The binder covers a mostly helical surface on a TetR family transcriptional regulator C-terminal domain-containing protein from Streptosporangiaceae, where a strip of leucines and a methionine runs between charged side chains. The binder is a 90-residue miniprotein that lays its first and fourth helices against this surface. All structures and binding effects here are computed estimates, which experiments would have to confirm.

Target sequence: MATHSAERGRTTRQRLLDGLAAELTARPGIGEGVDWLLGELSRYSGADPASLLVLEMFLASTRLPELRERLGVQIGGFRAVVASWLTARGYRGDAEAAAALLAASLDGIVLHRVLDPGLDPAAQAGPLRAMFAAGQTAPGPASGPRTRTRRTEA

Starting binder: MSEEEKERLRRNIRSLGRVVARGLFNPEAAREVLRLAEDAIRGASPEEMERKVNRIIDEAAEKNPQAANDADDAKIIARGIAKYLRELQS

This is the structural model for those sequences.
Amino acid sequence: MATHSAERGRTTRQRLLDGLAAELTARPGIGEGVDWLLGELSRYSGADPASLLVLEMFLASTRLPELRERLGVQIGGFRAVVASWLTARGYRGDAEAAAALLAASLDGIVLHRVLDPGLDPAAQAGPLRAMFAAGQTAPGPASGPRTRTRRTEA
Amino acid sequence: MSEEEKERLRRNIRSLGRVVARGLFNPEAAREVLRLAEDAIRGASPEEMERKVNRIIDEAAEKNPQAANDADDAKIIARGIAKYLRELQS
Repeated sequence: MATHSAERGRTTRQRLLDGLAAELTARPGIGEGVDWLLGELSRYSGADPASLLVLEMFLASTRLPELRERLGVQIGGFRAVVASWLTARGYRGDAEAAAALLAASLDGIVLHRVLDPGLDPAAQAGPLRAMFAAGQTAPGPASGPRTRTRRTEA
Repeated sequence: MSEEEKERLRRNIRSLGRVVARGLFNPEAAREVLRLAEDAIRGASPEEMERKVNRIIDEAAEKNPQAANDADDAKIIARGIAKYLRELQS
């Protein structure tokens, strides 16, 4: 029975997260998943109503603790799907930190398009792919693992 | 209530109106929601405001099922407004 309200809310959010997972899984590697995510951003000029609503919700969350908690759950779900996908694709670094960085980069690209409409999300693919390519090489024995103590989110 | 407290409430009311207008694709519902929230600032019952606003949000979301997540956000904002008003009254 926790199912009625949870089913309605979970059905929408869970379907979005299931769709994200399916699209990432359909890509043969991390690079192609990055390309797909960046391609999805091209729909948003940054000044479009949906992007402006995201900014509104971010600001409102500073005044409304329950909204902040809810939005945190939403971004946590996104990051969890990405982290699981990175691990499944052989990323050997700290997948949770990498997913958080990827999510922040996608948000930052859309945000910067408000001020720089010529910023093309697809042009960011090379640098983003390079960040994750390093995590796919075998870790050196002298390299410390990336520690959980460095999980900061902006 | 001080002018600073009113201004804080009105920022949250503006956020509520924007979610209803843009997230639920219903500018007419947004205007009604804003009026109900402003009435609560002027002394109408916060609980009655929240109940009426939630009904309007549910009706708007039925017309746009893809907006269920935005409807939940709107209800959380409405609840936050009502809670703050009750705190100021006590």

At the outset, binder helix 1 faces target Glu56, Met57 and Arg63, while helix 4 faces target Glu66, Leu67 and Arg70. Each trial makes replacements in the best design so far, the parent sequence.

The first trial combines Asn12Glu, Ser15Arg, Val19Ile and Asn69Leu. Binder Asn12 and Ser15 hydrogen-bond to target Arg63, Ser15 also to Glu56; Val19 rests on target Met57, and Asn69 bonds to target Arg70 and Gln74. The predicted effect on binding is detrimental. The binder shifts, and Leu69 moves onto target Thr12, Arg13 and Leu16. Although Glu12 forms a salt bridge with Arg63, Arg15 brings positive charge close to that same arginine, a plausible source of trouble.

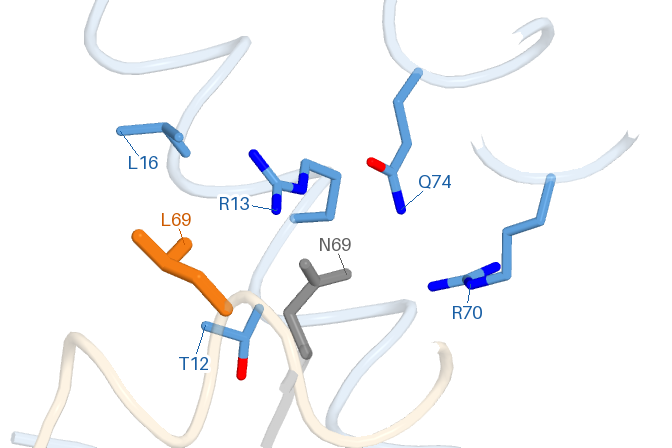
Asn69Leu with target Thr12, Arg13, Leu16, Arg70 and Gln74; in all close-ups the old side chain is gray, the new one orange and the target blue. Only one of the repeated predictions is pictured each time, with dashes for its possible hydrogen bonds; only those that persist from model to model count as bonds in the text.

Next comes Arg11Leu alone, at a helix 1 residue lying against target Arg63. Of the two, the better predicted binder is the variant, which becomes the parent sequence. Leu11 keeps the packing and adds a backbone hydrogen bond to Arg63. An uncharged side chain can probably sit along the arginine's hydrocarbon stem without repelling its tip.

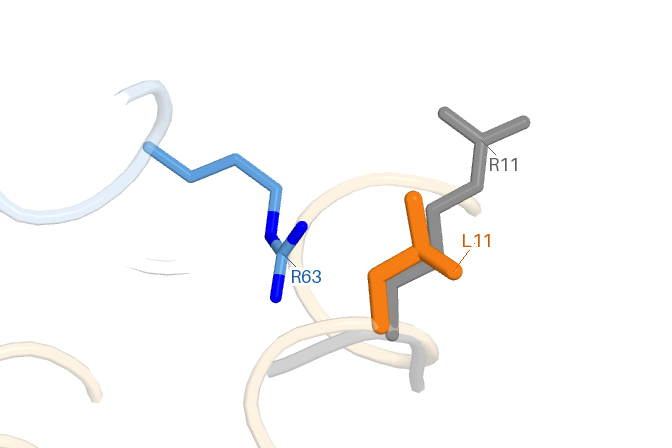
Arg11Leu beside target Arg63.

Asn69Ser, Asp70Glu, Ile76Ala and Ile77Leu all fall in helix 4. Asn69 bonds to target Arg70 and Gln74, Asp70 grazes target Leu53, and the two isoleucines flank target Leu67. In this variant, predicted recognition of the target is far poorer than in the parent sequence. Ser69 retains only a backbone bond, Glu70 has no stable partner, Ala76 scarcely reaches the target, and Leu77 lets go of target Leu64. Thinner hydrophobic packing is a likely contributor.

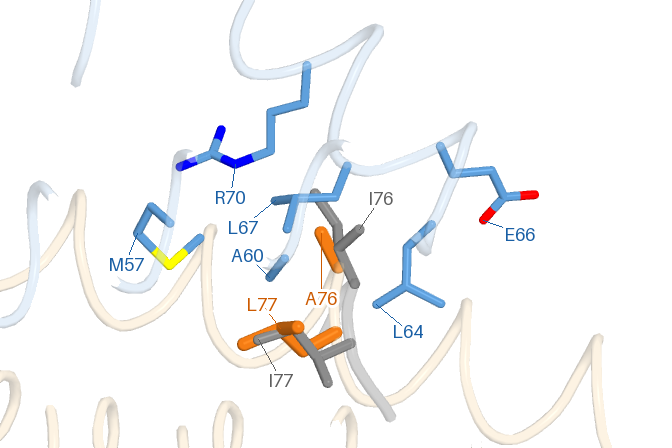
Ile77Leu and Ile76Ala with target Met57, Leu64, Glu66, Leu67 and Arg70.

Asp72Tyr replaces a helix 4 residue that forms a salt bridge with target Arg70. Under this replacement, computed affinity holds steady, and the parent sequence stays. Tyr72 lies against target Gly9 and Arg70, so ring packing may make up for the lost charge pair.

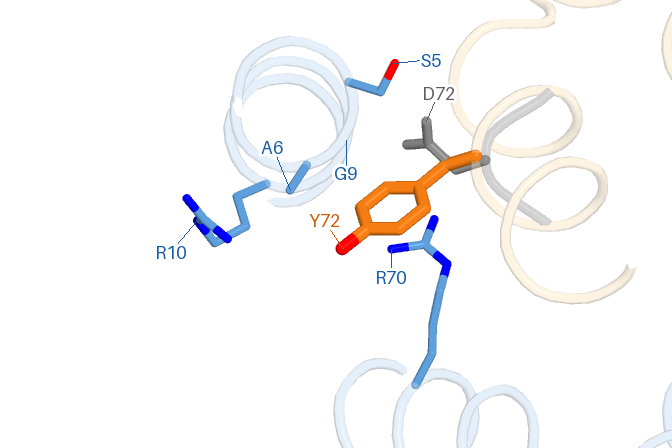
Asp72Tyr near target Gly9, Arg10 and Arg70.

The following trial makes Asn12Asp, Asp70Ser, Asp72Glu and Asp73Asn. Asn12 hydrogen-bonds to target Arg63, Asp70 brushes target Leu53, and Asp72 and Asp73 both pair with target Arg70. The set boosts predicted affinity and is carried forward. Asp12 now forms a salt bridge with Arg63 while still touching target Leu64. Glu72 packs against Arg70, and Asn73 hydrogen-bonds to it while contacting target Met57 and Leu67. Less negative charge beside those greasy residues may help, as may the new bridge, but the four replacements share the credit.

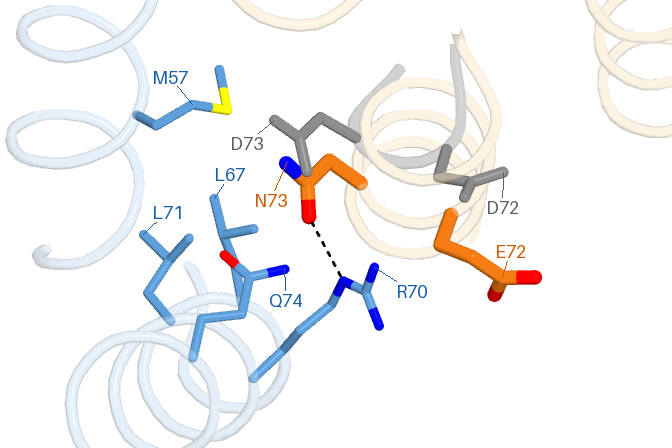
Asp73Asn and Asp72Glu with target Met57, Leu67 and Arg70.

Leu11Pro, Arg22Lys, Gln66Arg and Arg79Val are tried together. Leu11 sits on target Arg63, Arg22 skims target Leu52 and Leu53, binder Gln66 has no stable contact, and Arg79 pairs with target Glu66. Adding these replacements should make binding much weaker. Pro11 keeps its contacts and Lys22 reaches target Pro49 and Leu53, but the Glu66 bridge goes, as does binder Arg8's hold on Arg63. Proline lacks the amide hydrogen that a helix needs, so it may unsettle helix 1.

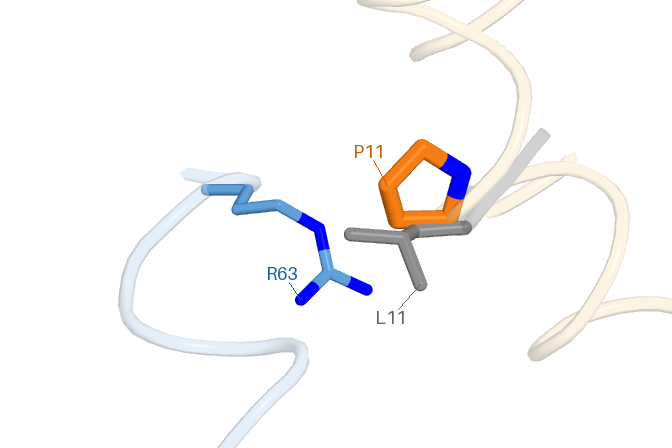
Leu11Pro beside target Arg63.

Another trial brings Leu11Phe, Arg22Leu, Asn69Tyr and Glu72Leu. The old residues touch, respectively, target Arg63, Leu52 and Leu53 (lightly), Arg70 and Gln74, and Arg70. The modelled effect on binding is unfavorable. Phe11 and Leu72 preserve their predecessors' contacts, and Leu22 settles on target Pro49 and Leu53. Tyr69 bonds to Gln74 but not Arg70, and binder Ile77 leaves target Met57. These modest changes point to no clear cause.

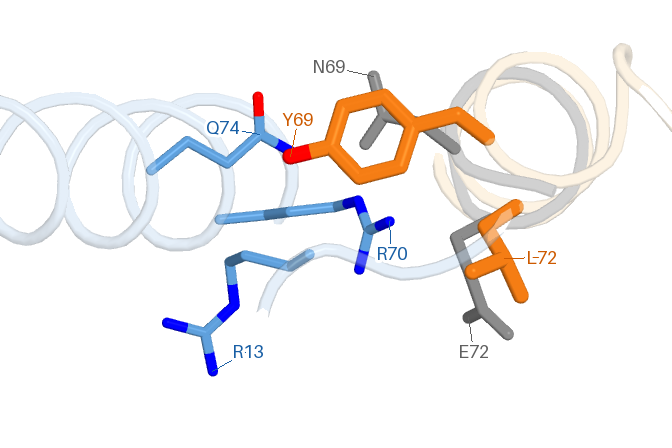
Asn69Tyr and Glu72Leu with target Arg13, Arg70 and Gln74.

Leu11Arg, Asp12Glu, Ser15Gly and Val19Ile rework helix 1, where the first three positions hold target Arg63, Ser15 also bonds to target Glu56, and Val19 touches target Met57. The parent sequence is by far the better predicted binder. The docking shifts, Arg11 finds no stable partner, and Gly15 cannot make serine's hydrogen bonds. Glu12 keeps the salt bridge and Ile19 spreads onto target Leu53 and Glu56, apparently too little compensation. The result agrees with the earlier preference for leucine over arginine at position 11.

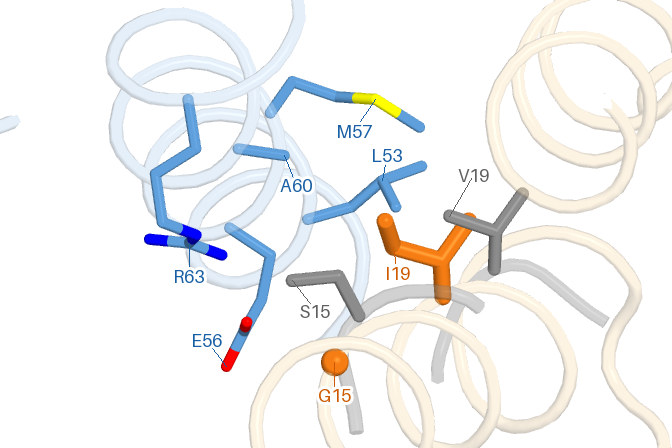
Val19Ile and Ser15Gly with target Leu53, Glu56, Met57 and Arg63.

Then come Arg8Ala, Asp12Glu, Asn69Val and Ile76Val. Arg8 bonds to the backbone of target Arg63, Asp12 pairs with its side chain, Asn69 bonds to target Arg70 and Gln74, and Ile76 covers target Glu66, Leu67 and Arg70. Modelled recognition is much poorer than in the parent sequence. Ala8 loses contact, Glu12 packs without a salt bridge, Val69 makes no hydrogen bonds, and Val76 falls short of Arg70. Losing polar anchors on both helices at once probably explains the drop.

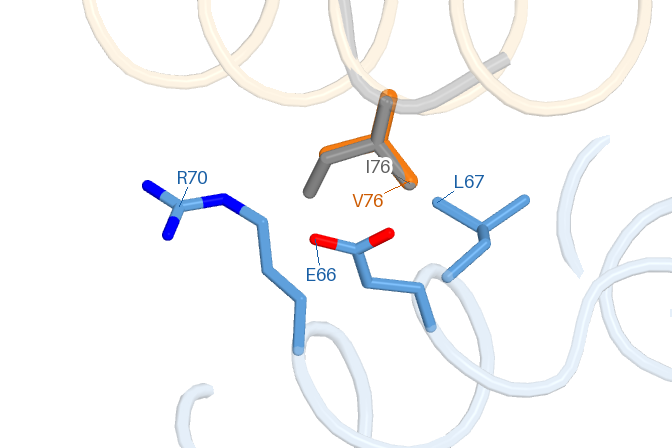
Ile76Val with target Glu66, Leu67 and Arg70.

Of Arg22Tyr, Arg51Glu, Glu62Phe and Tyr84Lys, only the first replaces a residue near enough to brush the target, at Leu52 and Leu53. Predicted affinity goes up, and this variant becomes the parent sequence. Tyr22 packs on target Pro49, a natural partner for an aromatic ring, and Lys84 hydrogen-bonds to the backbone of target Arg63. Binder Glu72 gains bonds to target Thr12 and Arg70, though Arg8 disengages. Glu51 and Phe62, in helix 3, make no stable contact, so any effect of theirs is presumably indirect.

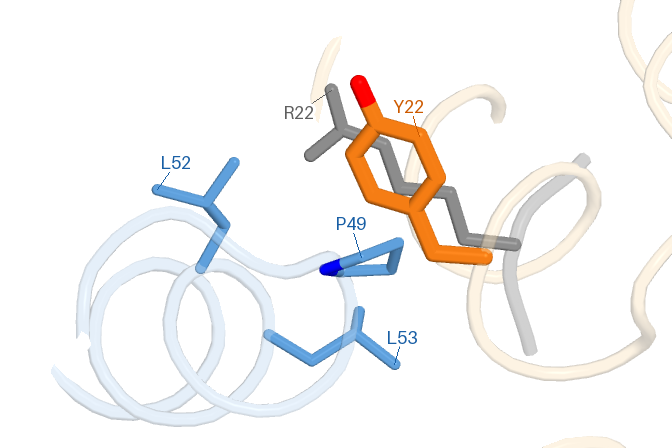
Arg22Tyr with target Pro49, Leu52 and Leu53.

Gly80Val adds a side chain where helix 4 only grazes target Leu64. The replacement leaves predicted affinity about the same and is not kept. Val80 packs against target Leu64 and Glu66, but binder Leu11 and Lys84 lose their hydrogen bonds to Arg63, and the changes seem to cancel.

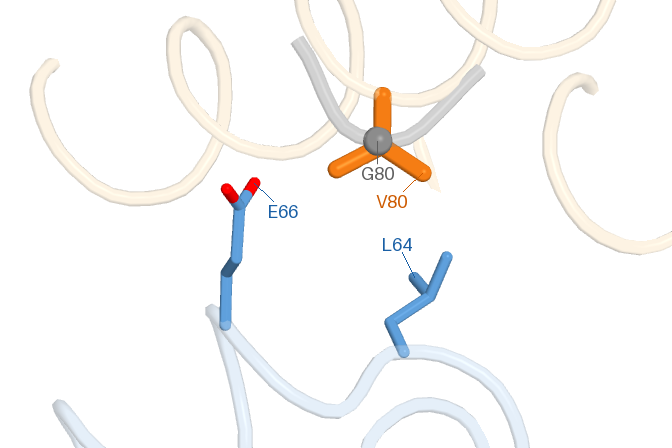
Gly80Val with target Leu64 and Glu66.

The next set is Asp12Tyr, Ser15Asp, Asn73Glu and Gly80Leu. Asp12 and Ser15 hold target Arg63, Ser15 also bonds to target Glu56, Asn73 bonds to target Arg70, and Gly80 lies near target Leu64. With these in place, binding is expected to be far weaker. Tyr12 merely packs, Asp15 takes over the Arg63 bridge but abandons Glu56, and Leu80 meets Leu64. Glu73 pairs with Arg70, yet puts charge back against target Met57 and Leu67. The cost of shielding carboxylates from water may outweigh their salt bridges.

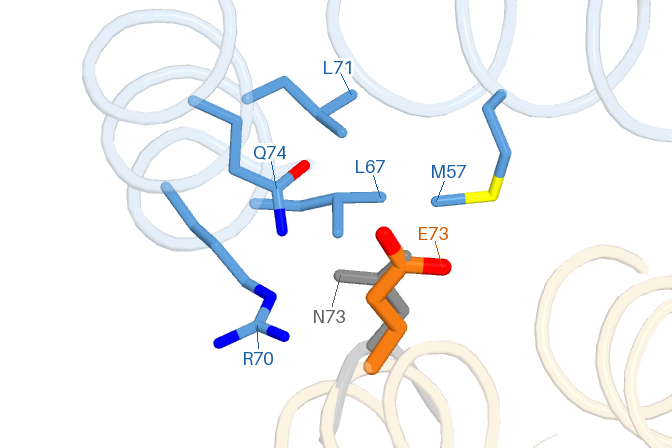
Asn73Glu with target Met57, Leu67 and Arg70.

Ala68Gly, Asn73Thr, Ile76Val and Arg79Ala trim helix 4. Ala68 touches target Thr12, Asn73 and Ile76 both contact target Leu67 and Arg70, and Arg79 pairs with target Glu66. The computed effect is neutral, so the parent sequence stands. Gly68 barely reaches Thr12 and the Glu66 bridge disappears, but Thr73 still bonds to Arg70, Val76 keeps isoleucine's partners, and Ile77 regains target Met57. That bridge looks dispensable, at least in this setting.

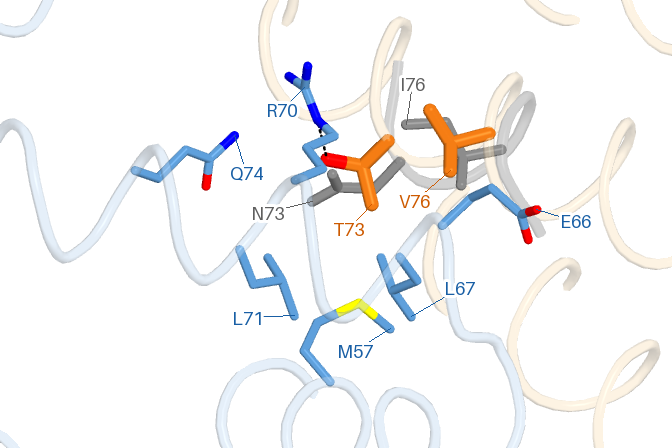
Ile76Val and Asn73Thr with target Met57, Glu66, Leu67 and Arg70.

Gly23Trp, Glu72Thr, Asn73Ser and Arg79Lys follow. Gly23 lies just by target Leu53, Glu72 bonds to target Thr12 and Arg70, Asn73 to Arg70, and Arg79 to target Glu66. The prediction strongly favors the parent sequence. Trp23 spreads over target Ala50, Leu53, Val54 and Met57, and Ser73 keeps the Arg70 hydrogen bond. However, Thr72 and Lys79 form no salt bridges, and binder Arg18 loses its bridge to target Glu56. The combined losses, or crowding by the tryptophan, could be responsible.

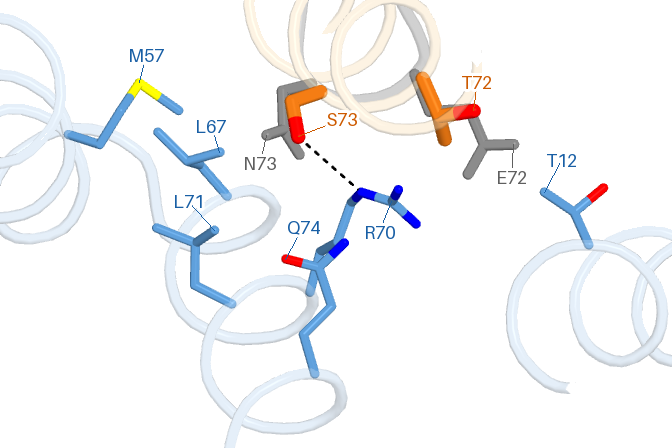
Asn73Ser and Glu72Thr with target Thr12, Met57, Leu67 and Arg70.

Ser15Arg, Tyr22Trp, Asn69Leu and Ile76Val are then combined. Ser15 links target Glu56 and Arg63, Tyr22 rests on target Pro49, Asn69 bonds to target Arg70 and Gln74, and Ile76 covers target Leu67. Predicted recognition is poorer than in the parent sequence. Trp22 and Leu69 broaden their packing and Val76 keeps its partners, but Leu69 gives up the hydrogen bonds. Arg15 pairs with Glu56 while binder Leu11 comes off Arg63, suggesting that a long cation fits badly here even when it finds a partner.

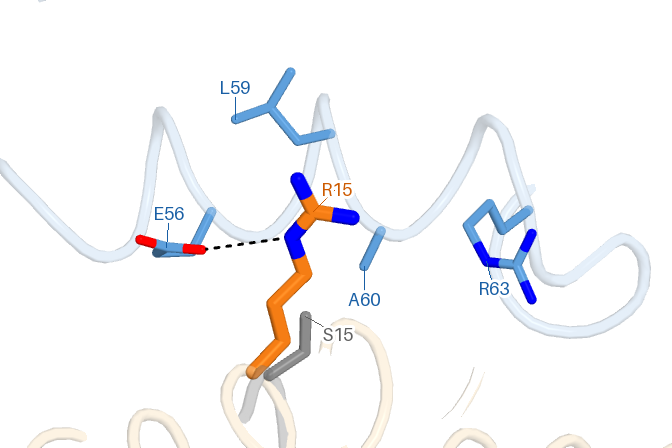
Ser15Arg with target Glu56, Leu59, Ala60 and Arg63.

A further trial makes Arg18Val, Asn69Phe, Gly80Ala and Lys84Arg. Arg18 pairs with target Glu56, Asn69 bonds to target Arg70 and Gln74, Gly80 skims target Leu64, and Lys84 bonds to the target Arg63 backbone. Computed affinity holds steady, and the parent sequence is retained. Val18 only packs, Ala80 changes little, and Arg84 loses contact. Phe69 nestles among target Thr12, Leu16, Arg70, Leu71 and Gln74, and this broad packing may offset the missing polar bonds.

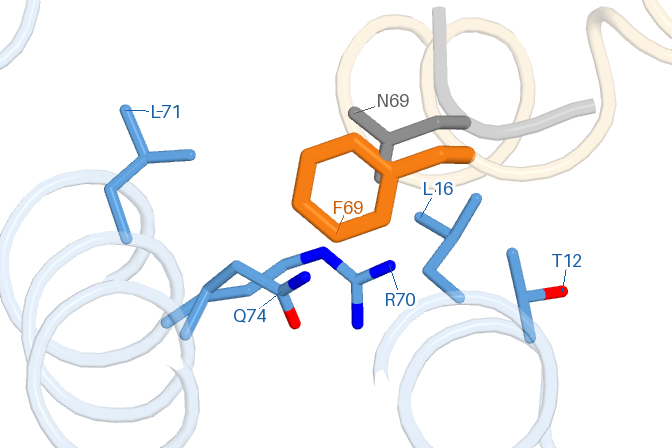
Asn69Phe with target Thr12, Leu16, Arg70, Leu71 and Gln74.

Ala68Gln lengthens a helix 4 residue that rests on target Thr12. It is predicted to spare affinity without improving it, and is not adopted. Gln68 hardly touches Thr12, which suggests that this peripheral contact matters little.

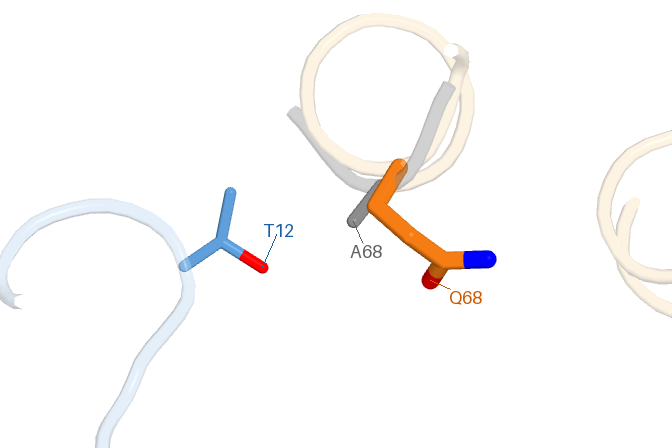
Ala68Gln beside target Thr12.

The best design overall carries Arg11Leu, Asn12Asp, Arg22Tyr, Arg51Glu, Glu62Phe, Asp70Ser, Asp72Glu, Asp73Asn and Tyr84Lys. It is predicted to bind far better than the starting design, with a confidently modelled interface.

Final binder: MSEEEKERLRLDIRSLGRVVAYGLFNPEAAREVLRLAEDAIRGASPEEMEEKVNRIIDEAAFKNPQAANSAENAKIIARGIAKKLRELQS

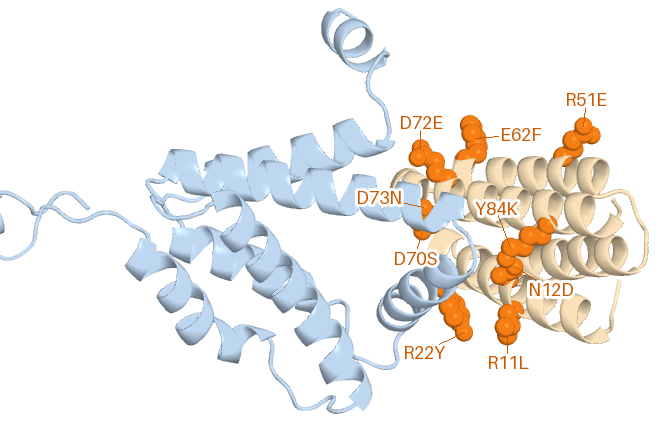
The final complex, with the target pale blue, the binder pale orange and side chains that differ from the start as orange spheres.

The predictions favor a binder that holds both target arginines, Arg63 and Arg70, and covers the hydrophobic strip between them. Around Arg63 they favor leucine at binder position 11, the one gain traced to a single replacement, along with a short acid at 12 and a small hydroxyl at 15 that also reaches target Glu56. Around Arg70 they favor a neutral hydrogen-bonding residue at 73, asparagine at 69 and glutamate at 72, although phenylalanine at 69 and tyrosine at 72 appear tolerable. Branched hydrophobic residues at 19, 76 and 77 cover target Leu53, Met57, Leu64 and Leu67, while Tyr22 and Lys84 extend the edges. Positions 68 and 80 seem permissive, and the salt bridges from 18 and 79 can each be spared in some settings.

Arginine at 11 is best avoided. More tentatively, since they come in company with other replacements, so are proline at 11, glutamate at 12, charge or glycine at 15, an acid at 73 and alanine at 76. Extra bulk alone brings no reliable predicted gain, particularly when it loosens the hold on Arg63.